# Minibinder mutations at the surface of a Weeksellaceae cupin

The target is a cupin domain-containing protein from Weeksellaceae, possibly one domain of a longer chain. An 87-residue helical minibinder covers a patch of its strands and loops, where hydrophobic side chains lie among exposed backbone groups and charged residues. All structures and binding outcomes here are computational predictions, and none comes from an assay.

Target sequence: MNILKYTDFFKDRPSVFQIKKTATQQQLAVALGQGAVLEKQNFSESTTLIMLKGEIKFSLPDVDLTFTELDFYEIPIDVEHEITGVEKENLFLIIKEMNNEPDNDLL

Starting binder: DEEARRLAYNLMQLVLIYPEDQLVRLFRRIAGDRARRRRDAREAYRVADAIEERYRRHGFGEDARRYDREALARFRAVLEEILGELQ

Here is the predicted structure of the unmutated complex.
């Protein structure tokens, strides 16, 4: 299977593909065209971002970070952030640990 | 309509990362007028049904179907709000 067959690089919105979801983990591929924005949000789950292609600007309240191919970053829990595609084709993974449910069976 | 189907797939996937209220506002912005919005939401329903049928036929594990069903259920709730008149 190939992520590029299931995503598009829109300039005005993200494209998202769920690679896998279990009781304990969610794996998303996110594609951004040039200037496209994953709008401001925060995650309550432990979340890892992994760059696969292109370049993104990752905006935190106090600083902008730039990520390129194979960079990875632990998104701070409950910190507001926004992501902007810099190149024509920008692709990254979002991997979330799913611990929000009481009595969630992790095993 | 191929464009409506492509939009439906894209918007269905956005429920995975956007809150439902944000996705409703996005859908309204993209579709524009009321007649277009109704048509596109109905096409999105057909897409959601086709995805669920494929999972059933291909024998995905019960846990995998349950999580996919939750995403589809949330997306259907978004479409219900947009359509306003389904019930």
């Amino acid at each position: 299977m190939n992520i590029l067959k299931y995503t598009d690089f829109f300039k005005d919105r993200p494209s998202v593909f769920q690679i896998k979801k279990t009781a304990t983990q969610q794996q998303l591929a996110v594609a951004l065209g040039q200037g496209a924005v994953l709008e401001k949000q925060n995650f309550s789950e432990s979340t890892t971002l992994i760059m696969l292609k292109g370049e993104i600007k990752f905006s935190l309240p106090d600083v902008d970070l730039t990520f390129t191919e194979l960079d990875f970053y632990e998104i701070p829990i409950d910190v507001e952030h926004e992501i902007t595609g810099v190149e024509k084709e920008n692709l990254f993974l979002i991997i979330k640990e799913m611990n929000n449910e009481p009595d969630n069976d992790l095993l | 309509d191929e464009e409506a189907r492509r939009l439906a797939y894209n918007l269905m996937q956005l429920v995975l990362i956007y809150p439902e209220d944000q996705l409703v506002r996005l859908f309204r912005r993209i579709a524009g007028d009321r007649a277009r919005r109704r048509r596109d939401a109905r096409e999105a329903y057909r897409v959601a049904d086709a995805i669920e049928e494929r999972y059933r036929r291909h024998g995905f594990g019960e846990d995998a179907r349950r999580y996919d069903r939750e995403a589809l259920a949330r997306f259907r709730a978004v479409l219900e709000e947009i359509l306003g008149e389904l019930q």

The binder's first helix runs from target Asp8 toward Leu28, Leu38 and Phe43, with the second helix and two loops adding contacts. Each variant is built on and compared with the reference, the best design so far, which is initially the starting binder. Mutated positions always belong to the binder.

## The contacts around target Arg13, Leu38 and Lys21

The first variant changes isoleucine 30 to glutamine and tyrosine 67 to histidine. Ile30, in the second helix, packs against target Arg13, while the loop residue Tyr67 rests on target Lys21 and Thr22 and hydrogen-bonds to the Ala23 backbone. Predicted affinity decreases relative to the reference, and no reliable pose emerges. Glutamine may be a poor partner for the hydrocarbon stem of arginine, though either mutation could be responsible.

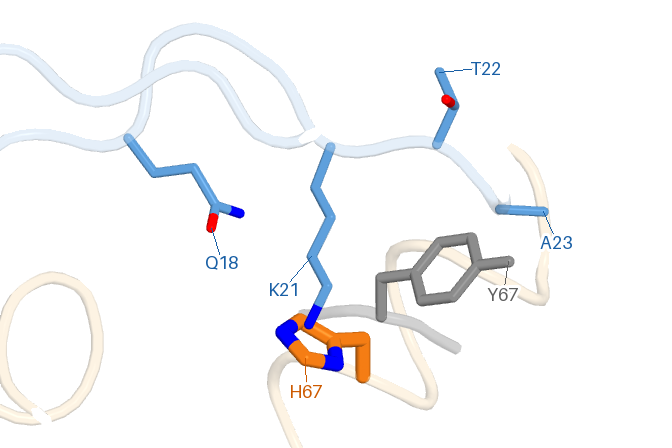
Tyrosine 67 to histidine, laid onto the reference pose near target Lys21, Thr22 and Ala23, with the old side chain gray, the new one orange and target residues blue. In every panel, a dashed line is a polar contact in that particular model; the text counts only contacts that most of the models share.

The next variant pairs asparagine 10 to glutamate with tyrosine 67 to phenylalanine. Asn10, in the first helix, packs on target Phe10 and Arg13 and hydrogen-bonds to Arg13 and the Pro14 backbone. The pair is predicted to disfavor binding, and the binder's placement is uncertain. Glutamate lacks asparagine's side-chain hydrogen-bond donor, which could matter opposite a backbone carbonyl.

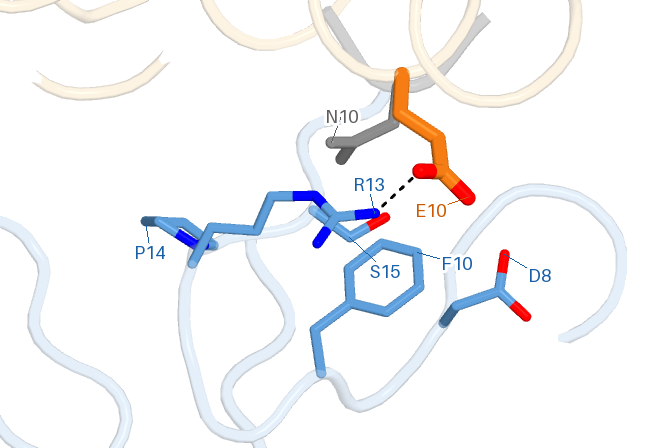
Asparagine 10 to glutamate, near target Phe10, Arg13 and Pro14.

Isoleucine 17 to glutamine and tyrosine 18 to lysine alter the end of the first helix and the following loop. Ile17 contacts target Leu28, Leu38 and Phe43; Tyr18 lies against target Pro14, Leu38 and Glu39 and bonds to the Glu39 backbone. In the model, these mutations leave the binder much worse at binding, without a dependable pose. Polar replacements probably cover this hydrophobic patch poorly.

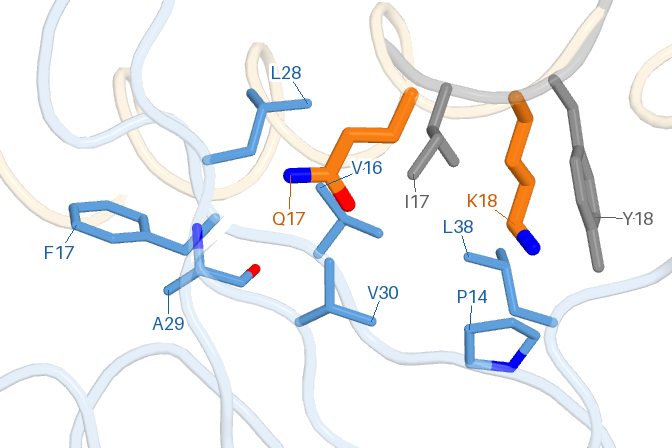
Isoleucine 17 to glutamine and tyrosine 18 to lysine, laid onto the reference pose near target Pro14, Leu28 and Leu38.

Another variant combines leucine 14 to asparagine, at a first-helix contact with target Pro14, and tyrosine 67 to phenylalanine, beside target Lys21. Computed affinity roughly matches the reference, which is retained. Asn14 still packs on Pro14 and adds a bond to its backbone, whereas Phe67 has no stable contact. Binder Leu7 now touches target Arg13, and binder Gln22 switches its hydrogen bond from target Glu39 to the Lys40 backbone. Gains and losses may cancel. Since Phe67 is tolerated here, Glu10 is the likelier cause of the earlier decline.

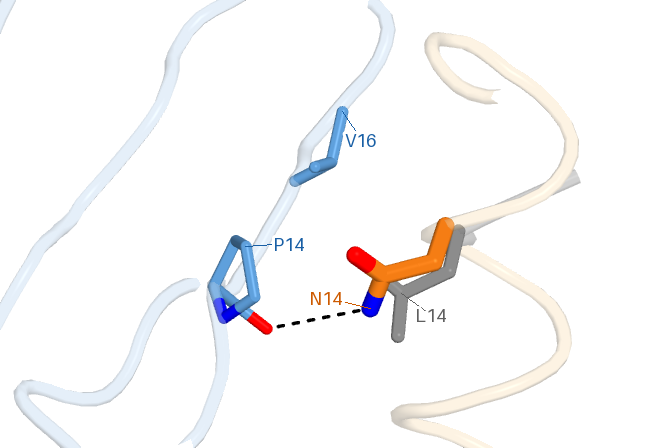
Leucine 14 to asparagine, near target Pro14 and Val16.

## The hydrophobic patch and its margins

Glutamine 13 to tryptophan, isoleucine 17 to tyrosine and glutamine 22 to lysine come together. Gln13, in the first helix, touches target Val16; Ile17 sits on the hydrophobic patch; and Gln22, in the second helix, bonds to target Glu39. The combination is predicted to disfavor binding strongly, and no convincing complex forms. Two large rings may crowd the helix off the surface.

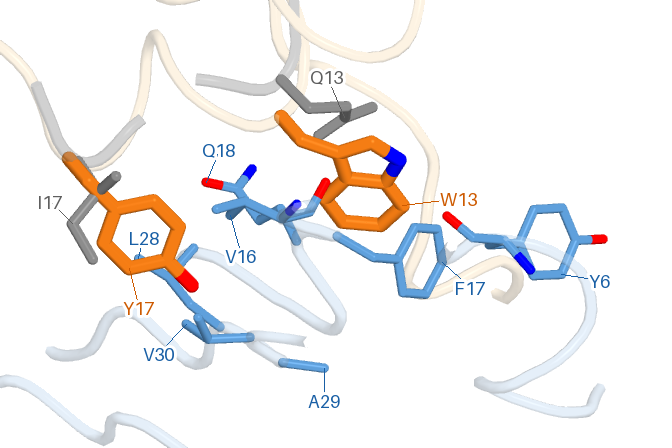
Glutamine 13 to tryptophan and isoleucine 17 to tyrosine, laid onto the reference pose near target Val16, Phe17 and Leu28.

Isoleucine 30 to glutamine returns alongside tyrosine 67 to glutamine, again replacing the residues against target Arg13 and Lys21. The modelled binder appears much worse at binding, and its position is unresolved. The decline exceeds that with histidine at 67, suggesting that a ring helps there, at least in the presence of Gln30.

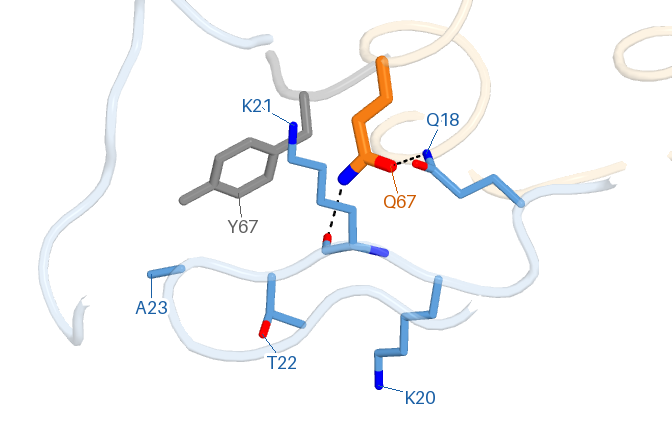
Tyrosine 67 to glutamine, near target Lys21, Thr22 and Ala23.

Tyrosine 18 to serine and tyrosine 67 to serine replace the loop residues facing target Leu38 and Lys21, respectively. Predicted affinity falls far below the reference, with no trustworthy pose. Serine keeps a hydroxyl but probably lacks the reach and packing surface of tyrosine.

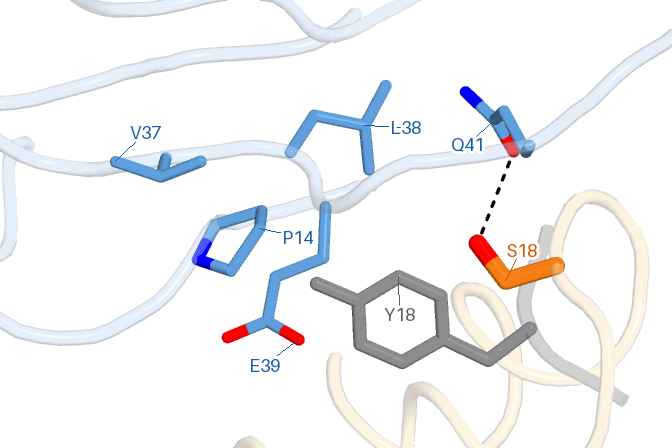
Tyrosine 18 to serine, near target Pro14, Leu38 and Glu39.

Arginine 6 to tyrosine and isoleucine 17 to phenylalanine affect opposite ends of the first helix, where Arg6 forms a salt bridge with target Asp8 and Ile17 meets target Leu28, Leu38 and Phe43. Together they are expected to disfavor binding strongly, and the model cannot place the binder with confidence. Tyrosine cannot supply the charge, and phenylalanine, although hydrophobic, may have the wrong shape.

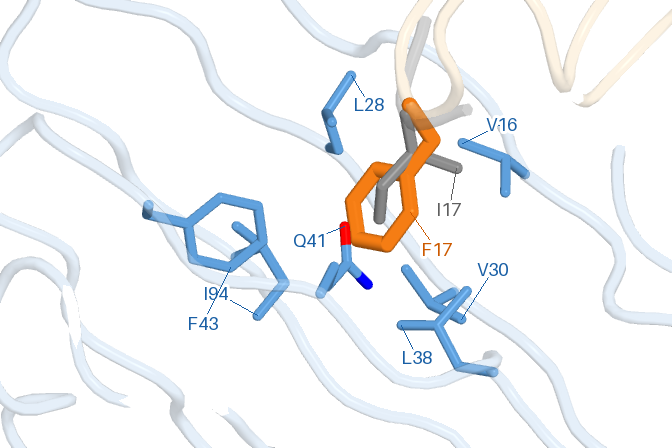
Isoleucine 17 to phenylalanine, near target Leu28, Leu38 and Phe43.

## The strand bearing target Val16 and Gln18

Glutamine 13 to arginine and tyrosine 67 to glutamate change the contacts with target Val16 and with Lys21 and its neighbors. The binder appears worse at binding in the model, and its docking is uncertain. Any attraction between Glu67 and target Lys21 seems insufficient, and arginine may be too long beside Val16.

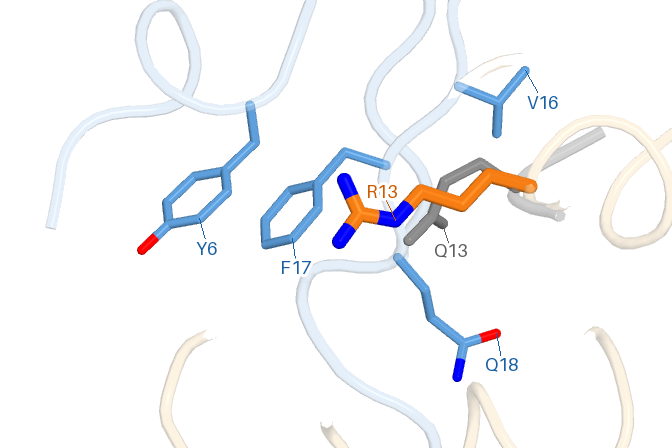
Glutamine 13 to arginine, near target Val16, Phe17 and Gln18.

Leucine 14 to lysine is paired with leucine 16 to phenylalanine in the first helix. Leu14 touches target Pro14, and Leu16 packs against target Val16, Gln18 and Leu28. Computed affinity drops sharply relative to the reference, leaving no well-defined pose. Since position 14 accepted asparagine, polarity alone is an unlikely cause; lysine's charge or length, or phenylalanine's bulk, may be responsible.

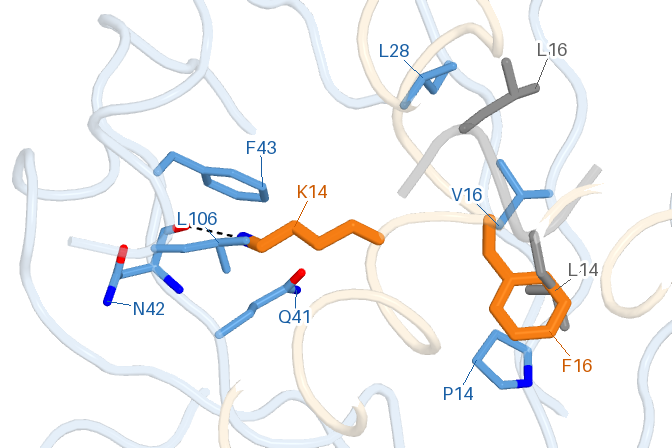
Leucine 14 to lysine and leucine 16 to phenylalanine, near target Pro14, Val16 and Leu28.

The following variant carries leucine 16 to histidine, isoleucine 30 to valine and isoleucine 82 to valine. Leu16 lies by target Val16, Gln18 and Leu28, Ile30 meets target Arg13, and Ile82, in the fourth helix, has no lasting target contact. The set is predicted to favor binding and becomes the reference. His16 hydrogen-bonds to target Gln18 and packs on Gln18 and Leu28; Val30 still meets Arg13, and Val82 stays off the interface. Binder Gln13 gains a bond to the target Gln18 backbone, and binder Leu14 reaches target Val16. A compact polar ring may suit this partly polar site, although no mutation is tested alone.

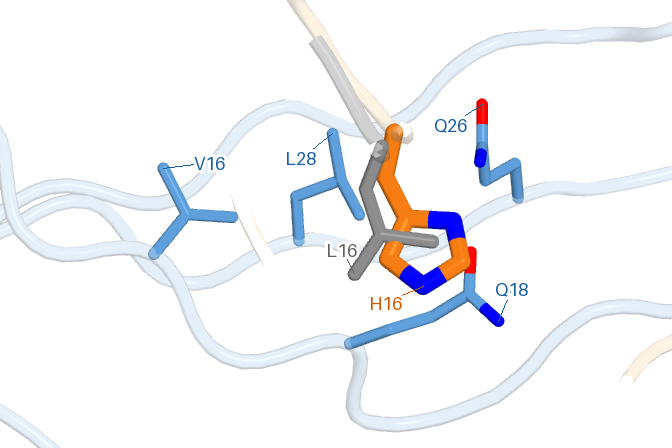
Leucine 16 to histidine, near target Val16, Gln18, Gln26 and Leu28.

On this reference, glutamine 13 to phenylalanine accompanies glutamine 22 to asparagine. Gln13 packs on target Val16 and bonds to the Gln18 backbone, while Gln22 bonds to target Glu39. The modelled binder is much worse at binding and finds no reliable orientation. Phenylalanine has no side-chain donor for the strand, and asparagine may be too short to reach its partner.

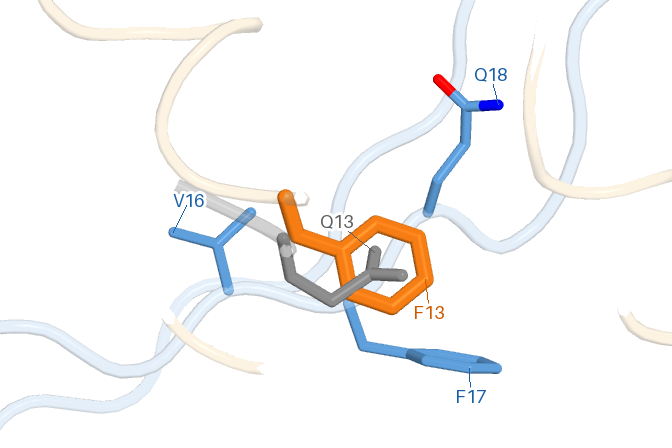
Glutamine 13 to phenylalanine, near target Val16, Phe17 and Gln18.

## The target Arg13 flank and the binder scaffold

Leucine 7 to isoleucine alters a first-helix contact with target Arg13, and arginine 66 to lysine alters a loop residue with no persistent target contact. Predicted affinity decreases greatly relative to the reference, and the pose is uncertain. The contacts do not explain so large an effect from such conservative mutations.

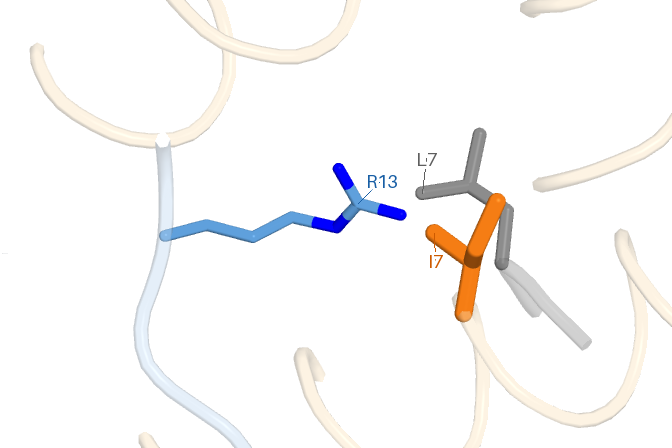
Leucine 7 to isoleucine, beside target Arg13.

Leucine 7 to glutamate, isoleucine 17 to tyrosine and tyrosine 67 to threonine replace residues packed against target Arg13, the hydrophobic patch and target Lys21, respectively. The trio is predicted to disfavor binding strongly and yields no credible pose. Every replacement of Ile17 has accompanied a large decline, suggesting a close fit there, though other mutations were always present.

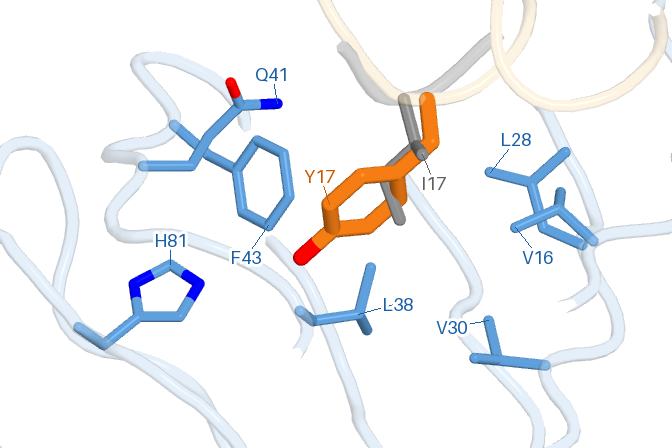
Isoleucine 17 to tyrosine, near target Leu28, Leu38 and Phe43.

Valine 15 to alanine, in the first helix, and alanine 31 to serine, in a loop, change residues that have no stable contact with the target. In the model the binder becomes much better at binding, and this variant is the new reference. Neither new residue makes a lasting contact, but binder Gln13 now packs on target Phe17 and binder Arg66 on target Met1. Binder His16 gains a hydrogen bond to target Gln26 involving backbone, while losing its bond to Gln18 and its packing on Leu28. The salt bridge from binder Arg29 to target Glu39 also disappears. The effect is presumably indirect, perhaps a resettling of the helices.

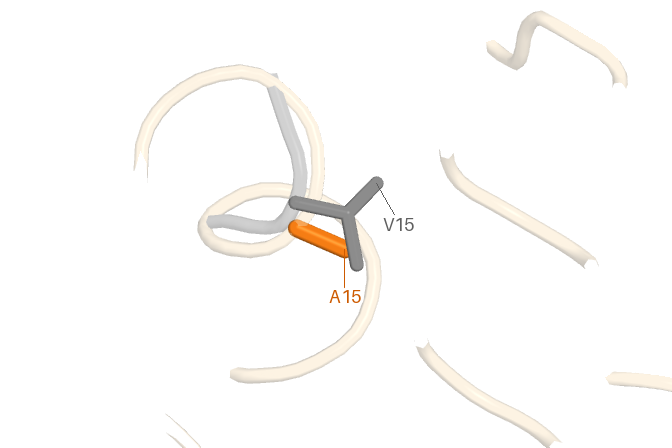
Valine 15 to alanine, with no target residue close enough to be drawn.

Leucine 7 to phenylalanine is combined with proline 19 to serine. Leu7 now only grazes target Arg13, and the loop residue Pro19 has no sustained target contact. Predicted affinity increases relative to the reference, and both mutations are kept. Phe7 packs on Arg13, while Ser19 stays off the interface. Binder Tyr18 gains a bond to the target Val37 backbone and loses its packing on Gln41, and binder Arg25 forms a salt bridge with target Glu39. An aromatic face suits arginine's flat charged group, and serine may free the loop, but their contributions cannot be separated.

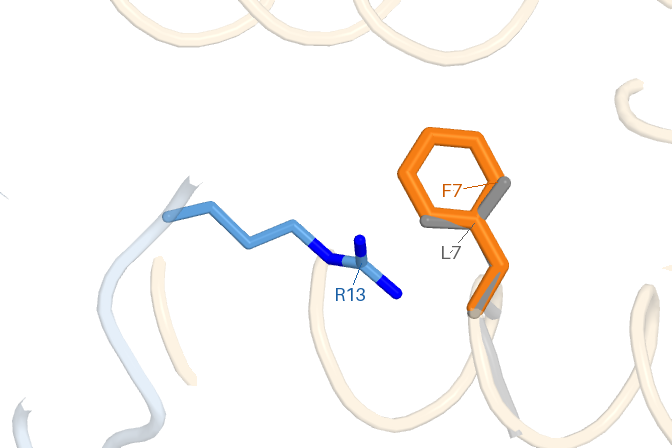
Leucine 7 to phenylalanine, beside target Arg13.

## The whole interface

This last variant is the best overall, with a confidently modelled interface and far better predicted binding than the start. It carries Phe7, Ala15, His16, Ser19, Val30, Ser31 and Val82.

Final binder: DEEARRFAYNLMQLAHIYSEDQLVRLFRRVSGDRARRRRDAREAYRVADAIEERYRRHGFGEDARRYDREALARFRAVLEEVLGELQ

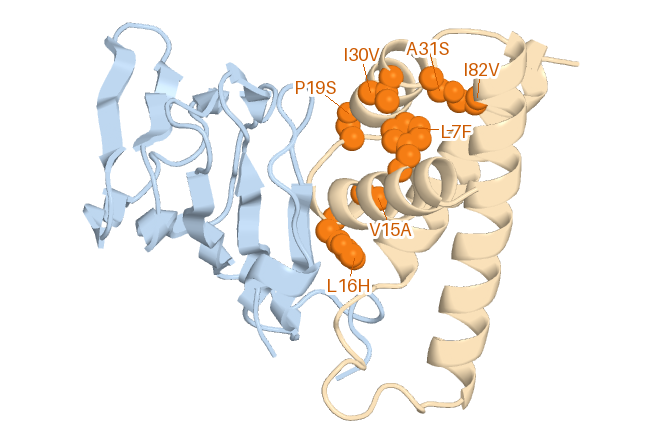
The final complex, with the target pale blue, the binder pale orange and side chains that differ from the start as orange spheres.

At the center, the predictions favor a branched aliphatic residue, binder Ile17, against target Leu28, Leu38 and Phe43, with Tyr18 covering target Leu38 and bonding to nearby backbone. They favor amides at binder positions 10 and 13 for the backbone of target Pro14 and Gln18, and a compact polar ring at 16 beside target Gln18. Target Arg13 is best met by an aromatic residue at binder position 7 and aliphatic ones at 26 and 30. At the rim, binder Arg6, Arg25 and Asp68 complement the charges of target Asp8, Glu39 and Lys21.

Because mutations always came in groups, the cautions are inferences. The predictions argue against polar or aromatic replacements at 17, bulkier residues at 13, loss of the ring at 18, glutamate at 10 and glutamine at 30. They also favor exploring small changes just behind the contact surface, which accompanied a large computed gain.